Nanobody variants against a helix-turn-helix protein from Anaerofustis

Let us begin with a tyrosine. It sits on a helix and is the only aromatic residue in the site we are looking at, among valines, leucines, lysines and a few amide side chains. Our target is a DNA-binding helix-turn-helix protein from Anaerofustis, and our binder is a nanobody.

Here is the target: MKIDYRKLGKRLKEERKKQGVTQEKLAEYVNLSVSHLSHIENGNEKTSLQTIVNIANVLNVSLDDLLDLDLGKRSMYLTIREIDLLFKDCTKEERKILIDNLNY

And here is the starting nanobody: QVQLQESGGGLVQAGGSLRLSCAASGRSISDYAMGWYRQAPGKEREFVATINFRGNTKYADSVKGRFTISRDNAKNTVYLQMNSLKPEDTAVYYCAAADPAVPLGILAREENYDYWGQGTQVTVSS

Co-folded model of the target and the binder:
């Protein structure tokens, strides 16, 4: 599959709302403008995967939950080859972030 | 301002269970995120569990699966159900209250809690 940043932003918005956290408060904790956070949540602005992970950490949501991956039984160390099988057209930066946040 | 009083601590054998209560007065707990912390002798106070105003929970890894935090807004009380207790769980347990708008991933940080109870001793013997 290809990383869908619009879907990731939407899932972050859903989790923020579930917790009852305003955009203003979340933006403060992740050091973004409210406008910037709003665009990320609605998929209207290009953003890095690292920014998505930073927001997810503040909300206590794992990257594998955001990506809708079923990695539970794997409980496992993902290699570069396995990342490339799971995700198409990843940048070098995206691949590193996936390895760092999905291995564990 | 909210005032917090813990109860339910005591001496229990390893493998046993206790339920701690944190009764609040002065303000409704519905206005707060609530947490439990603990401090063993000679150690820093550490995060145990938190529940935000919407009921979303987070646990320290050391207690996950054994402890359950819950809130009863009608009784103005927060609970910590502690099962499968170990000697390592021996500590003074504190109830605390924080701004409800704090995101769940941040509520493990002690500095977000403005109001604290006096603590209740839990002792787990082997």
């Amino acid at each position: 599959m290809k990383i869908d940043y619009r879907k990731l932003g939407k899932r972050l918005k859903e989790e923020r709302k579930k917790q009852g956290v305003t955009q203003e408060k979340l933006a403060e904790y992740v050091n973004l403008s409210v406008s910037h956070l709003s665009h990320i949540e609605n998929g209207n602005e290009k953003t890095s995967l690292q920014t998505i992970v930073n927001i997810a950490n503040v909300l206590n949501v794992s990257l594998d939950d955001l990506l809708d991956l079923d990695l539970g039984k794997r409980s496992m160390y993902l290699t570069i080859r396995e990342i490339d099988l799971l995700f198409k057209d990843c940048t070098k930066e995206e691949r590193k972030i996936l390895i760092d946040n999905l291995n564990y | 301002q909210v005032q917090l009083q813990e109860s339910g601590g005591g001496l229990v054998q390893a493998g046993g269970s206790l339920r701690l209560s944190c009764a609040a007065s002065g303000r409704s707990i519905s206005d707060y995120a609530m947490g439990w912390y603990r401090q063993a002798p000679g150690k820093e106070r550490e995060f145990v569990a938190t529940i935000n105003f919407r009921g979303n929970t987070k646990y320290a890894d050391s207690v996950k699966g054994r402890f359950t935090i819950s809130r009863d807004n009608a009784k103005n009380t927060v609970y910590l159900q502690m099962n499968s207790l170990k000697p390592e769980d021996t500590a003074v347990y504190y109830c605390a209250a924080a701004d409800p708008a704090v995101p769940l991933g941040i509520l493990a940080r002690e500095e977000n809690y403005d109001y604290w109870g006096q603590g209740t001793q839990v002792t787990v013997s082997s």

All the structures and binding effects we discuss are predicted by a model, and none is an experimental finding. Numbering runs sequentially along each chain, without an antibody scheme.

At the start, the nanobody's CDR3 loop lays Pro103 and Ile106 against that tyrosine, Tyr29, and against target Val58. Between them, binder Leu104 and Gly105 use their backbones to hydrogen-bond with target Gln19 and Val58, respectively. The CDR2 loop meets the target from Lys17 to Gly20, and also at Asn60. We compare each mutant with the best design so far, which we call the reference.

1. With L104F, in CDR3, predicted binding is weaker than for the starting design. Leu104 rests against target Asn60 while its backbone bonds to Gln19, and with phenylalanine the nanobody has no reliable placement. Both side chains are hydrophobic, so the trouble may be shape: a flat ring where a smaller, branched group fits.

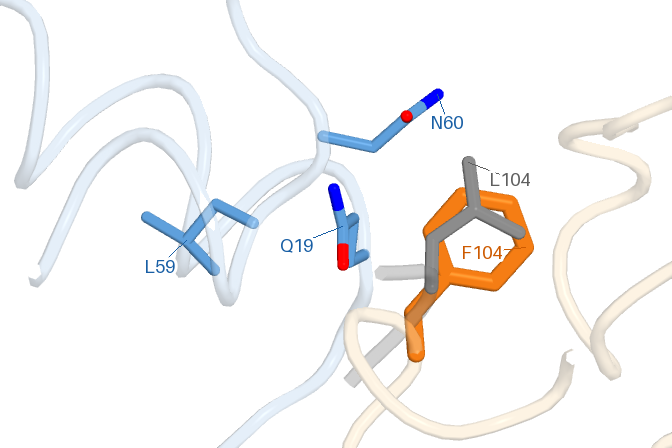
L104F is overlaid on the reference pose, with the old side chain in gray, the new one in orange, and target Gln19, Leu59 and Asn60 in blue. Only one of the repeated predictions is pictured each time, with dashes for its possible hydrogen bonds; the text follows the consensus of the predictions, so the two can differ.

2. F53Q and N56W in CDR2, together with I106T in CDR3, rank lower. In the reference, Phe53 covers target Gly20, Asn56 grazes Lys18 and Gln19, and Ile106 lies against Tyr29 and Val58. The mutant's pose is uncertain. Making hydrophobic contacts more polar could be costly, as could the bulky tryptophan, and we cannot separate these effects.

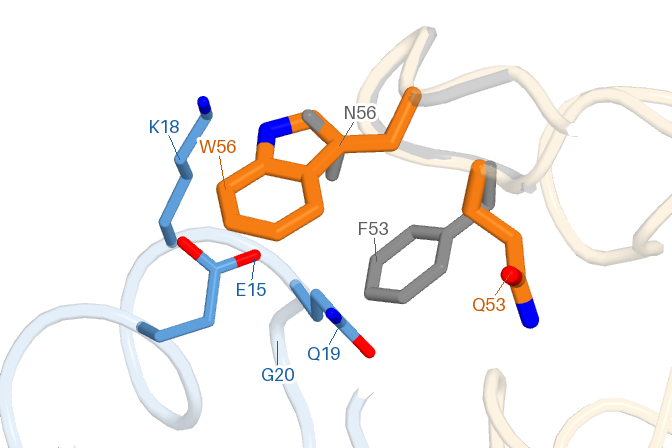
N56W and F53Q are overlaid on the reference pose beside target Glu15, Lys18, Gln19 and Gly20.

3. A101G, in CDR3, is predicted to strengthen binding. Alanine leans on target Lys25, whereas glycine only brushes Gly20, Val21 and Lys25, so added contact does not explain the gain. Glycine allows backbone angles that other residues resist, which may help the loop settle. This mutant becomes the reference.

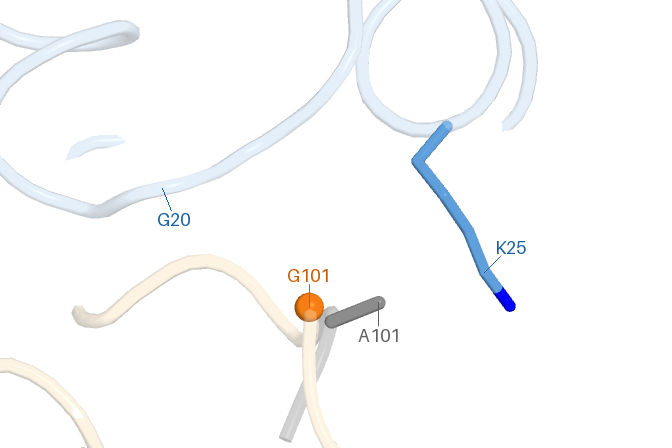
A101G is shown with target Gly20 and Lys25.

4. N52H, N56Q and K58H, all in CDR2, bring a large predicted loss. In the current reference, Asn52 lightly touches target Gln19, Asn56 skims Lys18 and Gln19, and Lys58 hydrogen-bonds to Asn60. No dependable pose emerges afterward. Larger side chains may crowd the helix end, but we cannot single out one edit.

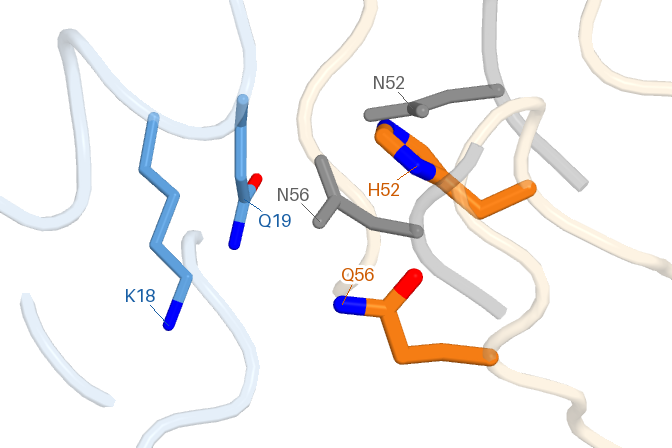
N52H and N56Q appear with target Lys18 and Gln19.

5. Combining N56S in CDR2 with P103L and I106V in CDR3 makes predicted binding much weaker. Asn56 has only glancing contacts, but Pro103 nestles against target Val21, Tyr29 and Val58, and Ile106 shares the latter two. The mutant cannot be placed with confidence. Losing proline's rigid ring and shortening isoleucine plausibly spoils this hydrophobic fit, though no edit is tested alone.

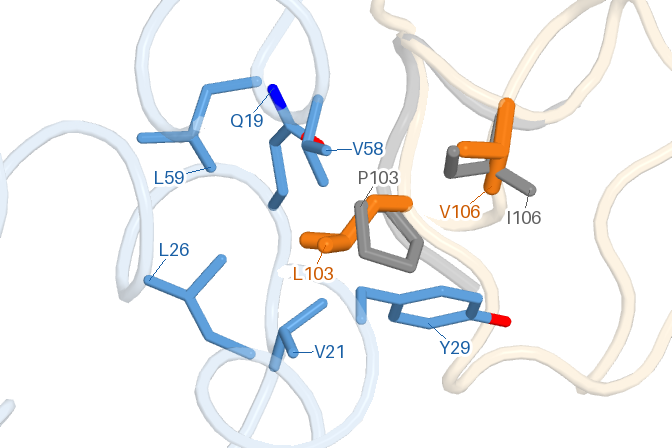
P103L and I106V are drawn among target residues including Val21, Tyr29 and Val58.

6. I106R ranks far lower. Isoleucine offers a compact hydrocarbon surface to target Tyr29 and Val58, and with arginine we get no trustworthy complex. The likely reason is that a long, charged side chain is costly to bury against a largely nonpolar patch.

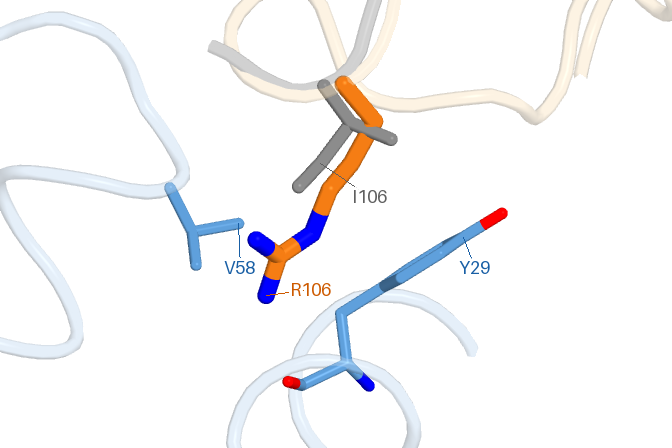
I106R is overlaid on the reference pose next to target Tyr29 and Val58.

7. V102L, in CDR3, is predicted to boost binding. Valine hardly reaches target Val21 and Tyr29, while leucine, one carbon longer, settles against the tyrosine. Binder Asn52 also regains a hydrogen bond to the Gln19 backbone that it has in the starting design. The extra hydrophobic reach probably helps, and we carry Leu102 forward with Gly101.

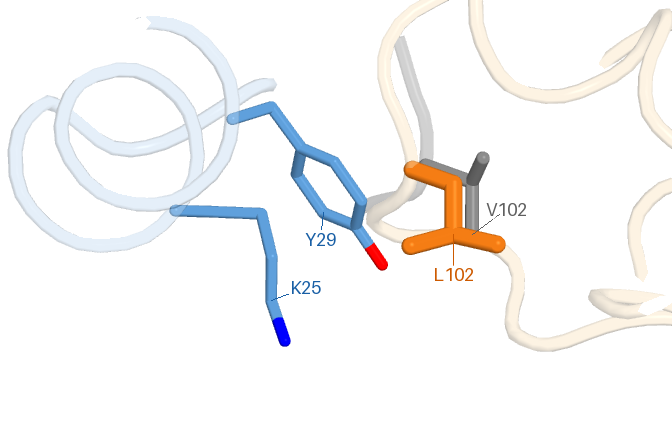
V102L is shown with target Lys25 and Tyr29.

8. L104H is predicted to diminish binding sharply. Here leucine lies against target Gln19 and Asn60 and makes its backbone bond to Gln19; histidine leaves the pose unresolved. Although those neighbors are polar, a polar ring apparently suits them poorly. Leucine's shape may be what holds its backbone in position.

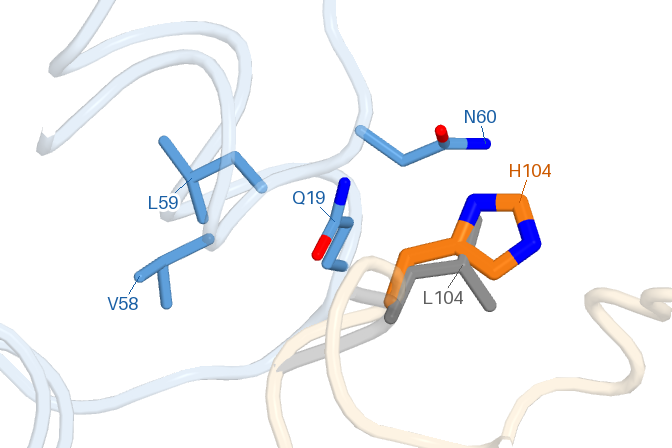
L104H appears with target Gln19, Val58, Leu59 and Asn60.

9. R54G and K58Y in CDR2, with L102V in CDR3, rank far lower. Beforehand, Arg54 hydrogen-bonds to the backbone of target Lys17, Lys58 bonds to and rests on Asn60, and Leu102 meets Tyr29. Afterward, no placement is convincing. We already know that valine ranks below leucine at 102, so that reversal probably contributes, but the share of each CDR2 edit is unknown.

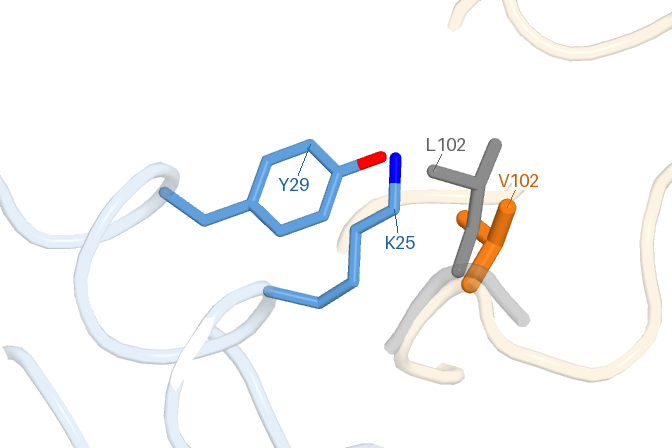
L102V is drawn beside target Lys25 and Tyr29.

10. N112W, farther along CDR3, gives a predicted loss. Asparagine scarcely touches target Tyr29, and tryptophan presses against it. So we have more contact and a lower rank, which the contacts leave unexplained. Perhaps accommodating the large ring costs the loop more than it returns.

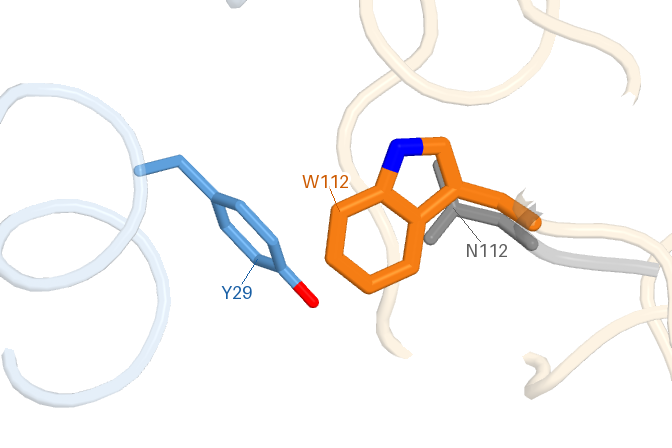
N112W is shown with target Tyr29.

11. With G101P, predicted binding is weaker. Glycine brushes target Val21 and Lys25, and proline keeps only the faint touch on Lys25. Because so little contact changes, we might suspect the backbone, which proline restricts where glycine leaves it free. Gly101 stays.

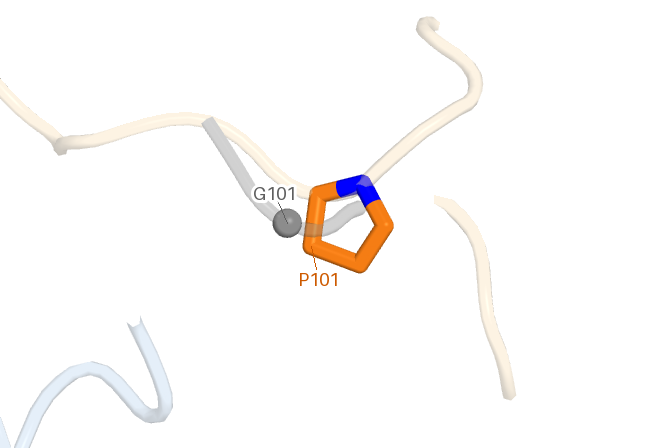
G101P is shown with no target residue close enough to draw.

12. N52D and T57I in CDR2, with N112K in CDR3, produce a predicted gain. Where Asn112 only skims target Tyr29, lysine lies along it and forms a hydrogen bond, as suits a hydrocarbon chain tipped with an amine. Asp52 loses asparagine's bond to the target's Gln19 backbone, while binder Asn56 gains one to the Lys18 backbone. Position 57 grazes target Asn60 either way. Lysine is an appealing explanation, but the credit belongs to the group, and all three edits enter the reference.

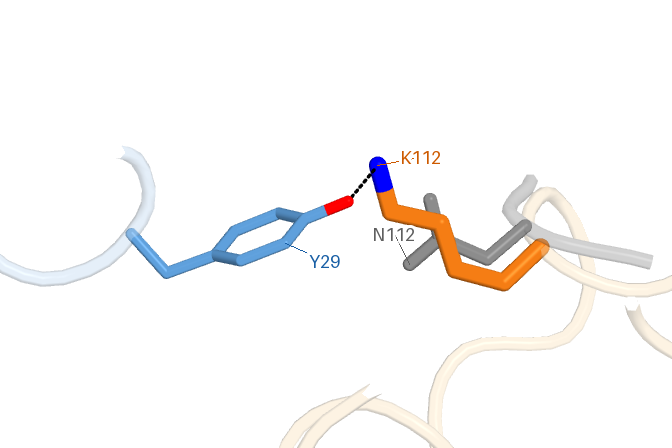
N112K appears beside target Tyr29.

13. G101V is predicted to weaken binding greatly. Glycine sits just within reach of target Gly20, Val21 and Lys25, and the valine mutant finds no reliable pose. Valine branches right beside the backbone, so it may crowd this spot or resist the turn the loop needs.

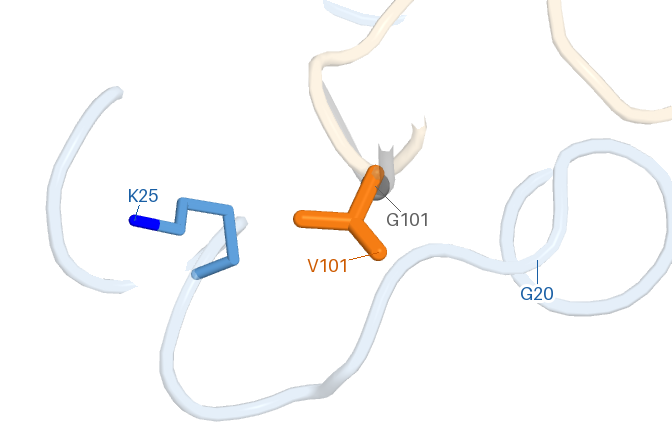
G101V is overlaid on the reference pose near target Gly20 and Lys25.

14. L104F, now made in the updated reference, ranks far lower. Leucine's backbone bond to target Gln19 and its contact with Asn60 both vanish: the nanobody adopts a different pose, in which phenylalanine has no consistent partner. This again suggests that a ring fits poorly in leucine's place.

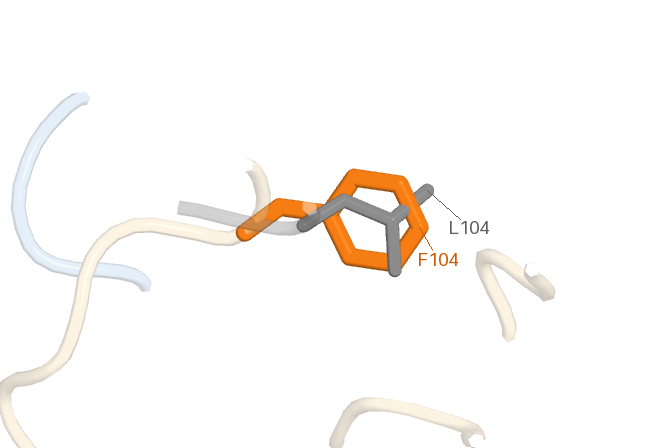
L104F is shown with the reference binder overlaid on the mutant's pose and no target residue near enough to draw.

15. F53A leaves predicted binding about the same. The phenyl ring covers target Gly20, whereas alanine makes no lasting contact. Next door, binder Arg54 trades its bond to the Lys17 backbone for contact with Gln19. Either the ring contributes little or that rearrangement compensates. The reference keeps Phe53.

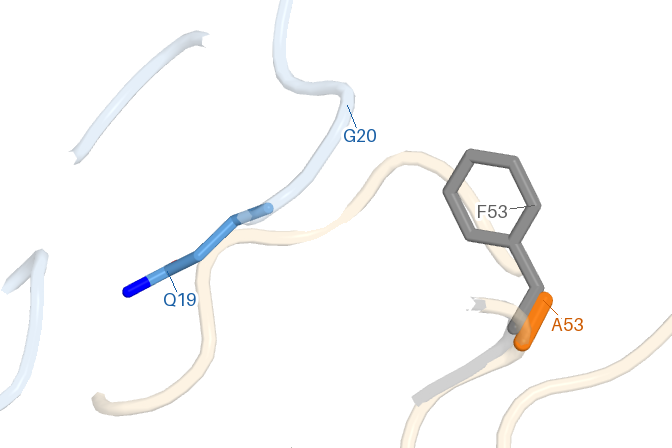
F53A is drawn with target Gln19 and Gly20.

16. G101A, restoring the starting residue, brings a large predicted loss. Alanine keeps glycine's light contacts with target Val21 and Lys25, though not with Gly20. Over in CDR2, Phe53 comes off target Gly20 and Arg54 loses its bond to Lys17. A single methyl group in one loop thus seems to alter how another loop sits.

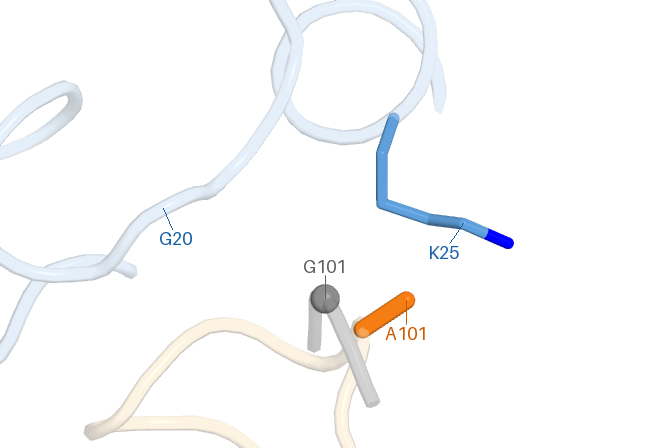
G101A appears with target Gly20 and Lys25.

17. With D52Q, predicted binding is much weaker. Aspartate makes only marginal contact with target Gln19, yet the glutamine mutant cannot be placed reliably. Direct contacts do not account for this; a short side chain may help CDR2 hold its shape.

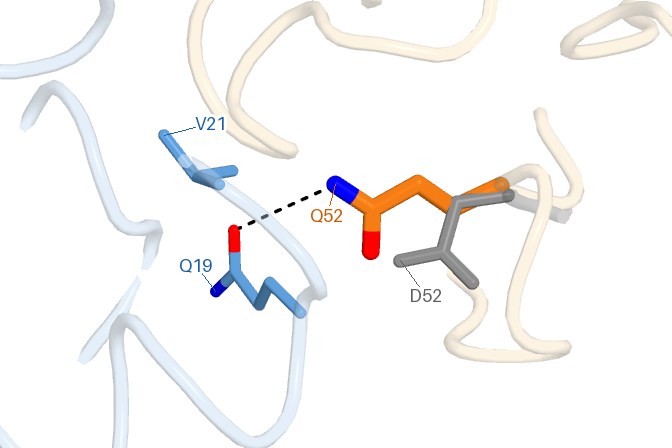
D52Q is shown with target Gln19 and Val21.

18. K58F ranks about level with the reference. Lysine both hydrogen-bonds to target Asn60 and lies against it, and phenylalanine retains the packing alone. That hydrogen bond therefore looks dispensable, at least when a ring supplies the contact. We keep Lys58.

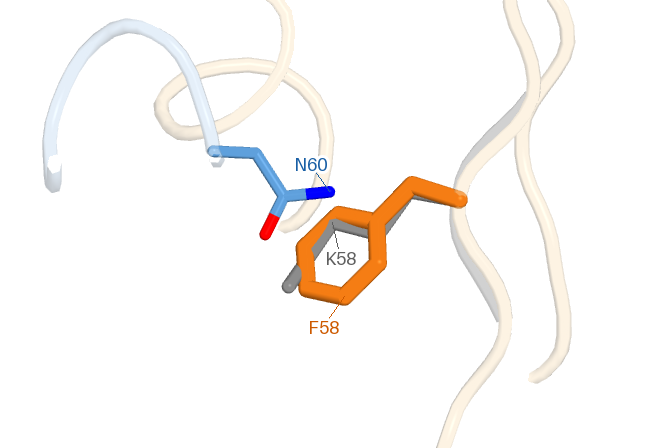
K58F is drawn beside target Asn60.

The best design of the series is mutant 12, which carries N52D, T57I, A101G, V102L and N112K. It ranks far higher than the start, and its interface is predicted with moderate confidence.

Here is its sequence: QVQLQESGGGLVQAGGSLRLSCAASGRSISDYAMGWYRQAPGKEREFVATIDFRGNIKYADSVKGRFTISRDNAKNTVYLQMNSLKPEDTAVYYCAAADPGLPLGILAREEKYDYWGQGTQVTVSS

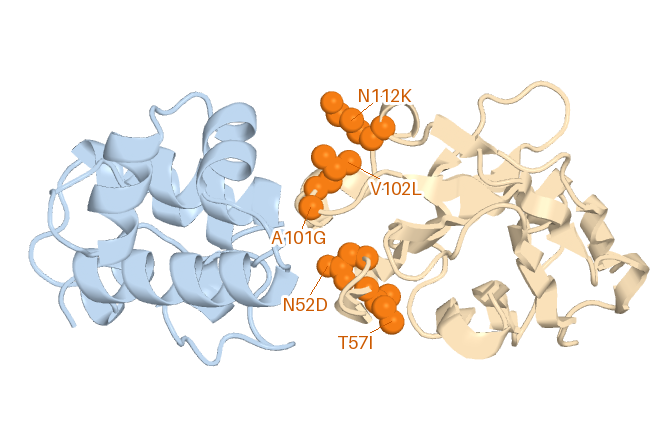
The whole final complex has the target in pale blue and the binder in pale orange, with side chains that differ from the start as orange spheres.

So what does this target want from a binder? The predictions favor a CDR3 that gathers nonpolar side chains around target Tyr29: Leu102 reaching the ring, with Pro103 and Ile106 also covering Val58. They favor leucine at binder position 104, where its backbone and that of Gly105 hydrogen-bond to the target. At 101 they favor glycine over alanine, proline and valine, even though it hardly touches anything. Lys112 adds packing and a hydrogen bond at Tyr29, but its predicted benefit is seen only alongside Asp52 and Ile57.

In CDR2, the favored design uses Arg54 and Asn56 to bond to the target backbone at Lys17 and Lys18, and keeps a short polar residue at 52. There is more freedom at binder positions 53 and 58, where alanine and phenylalanine, respectively, make little predicted difference.

The predictions advise against rings at 104, arginine at 106, tryptophan at 112 and glutamine at 52. They also caution us against judging an edit by contact alone, since the room a loop has to settle appears to matter as well.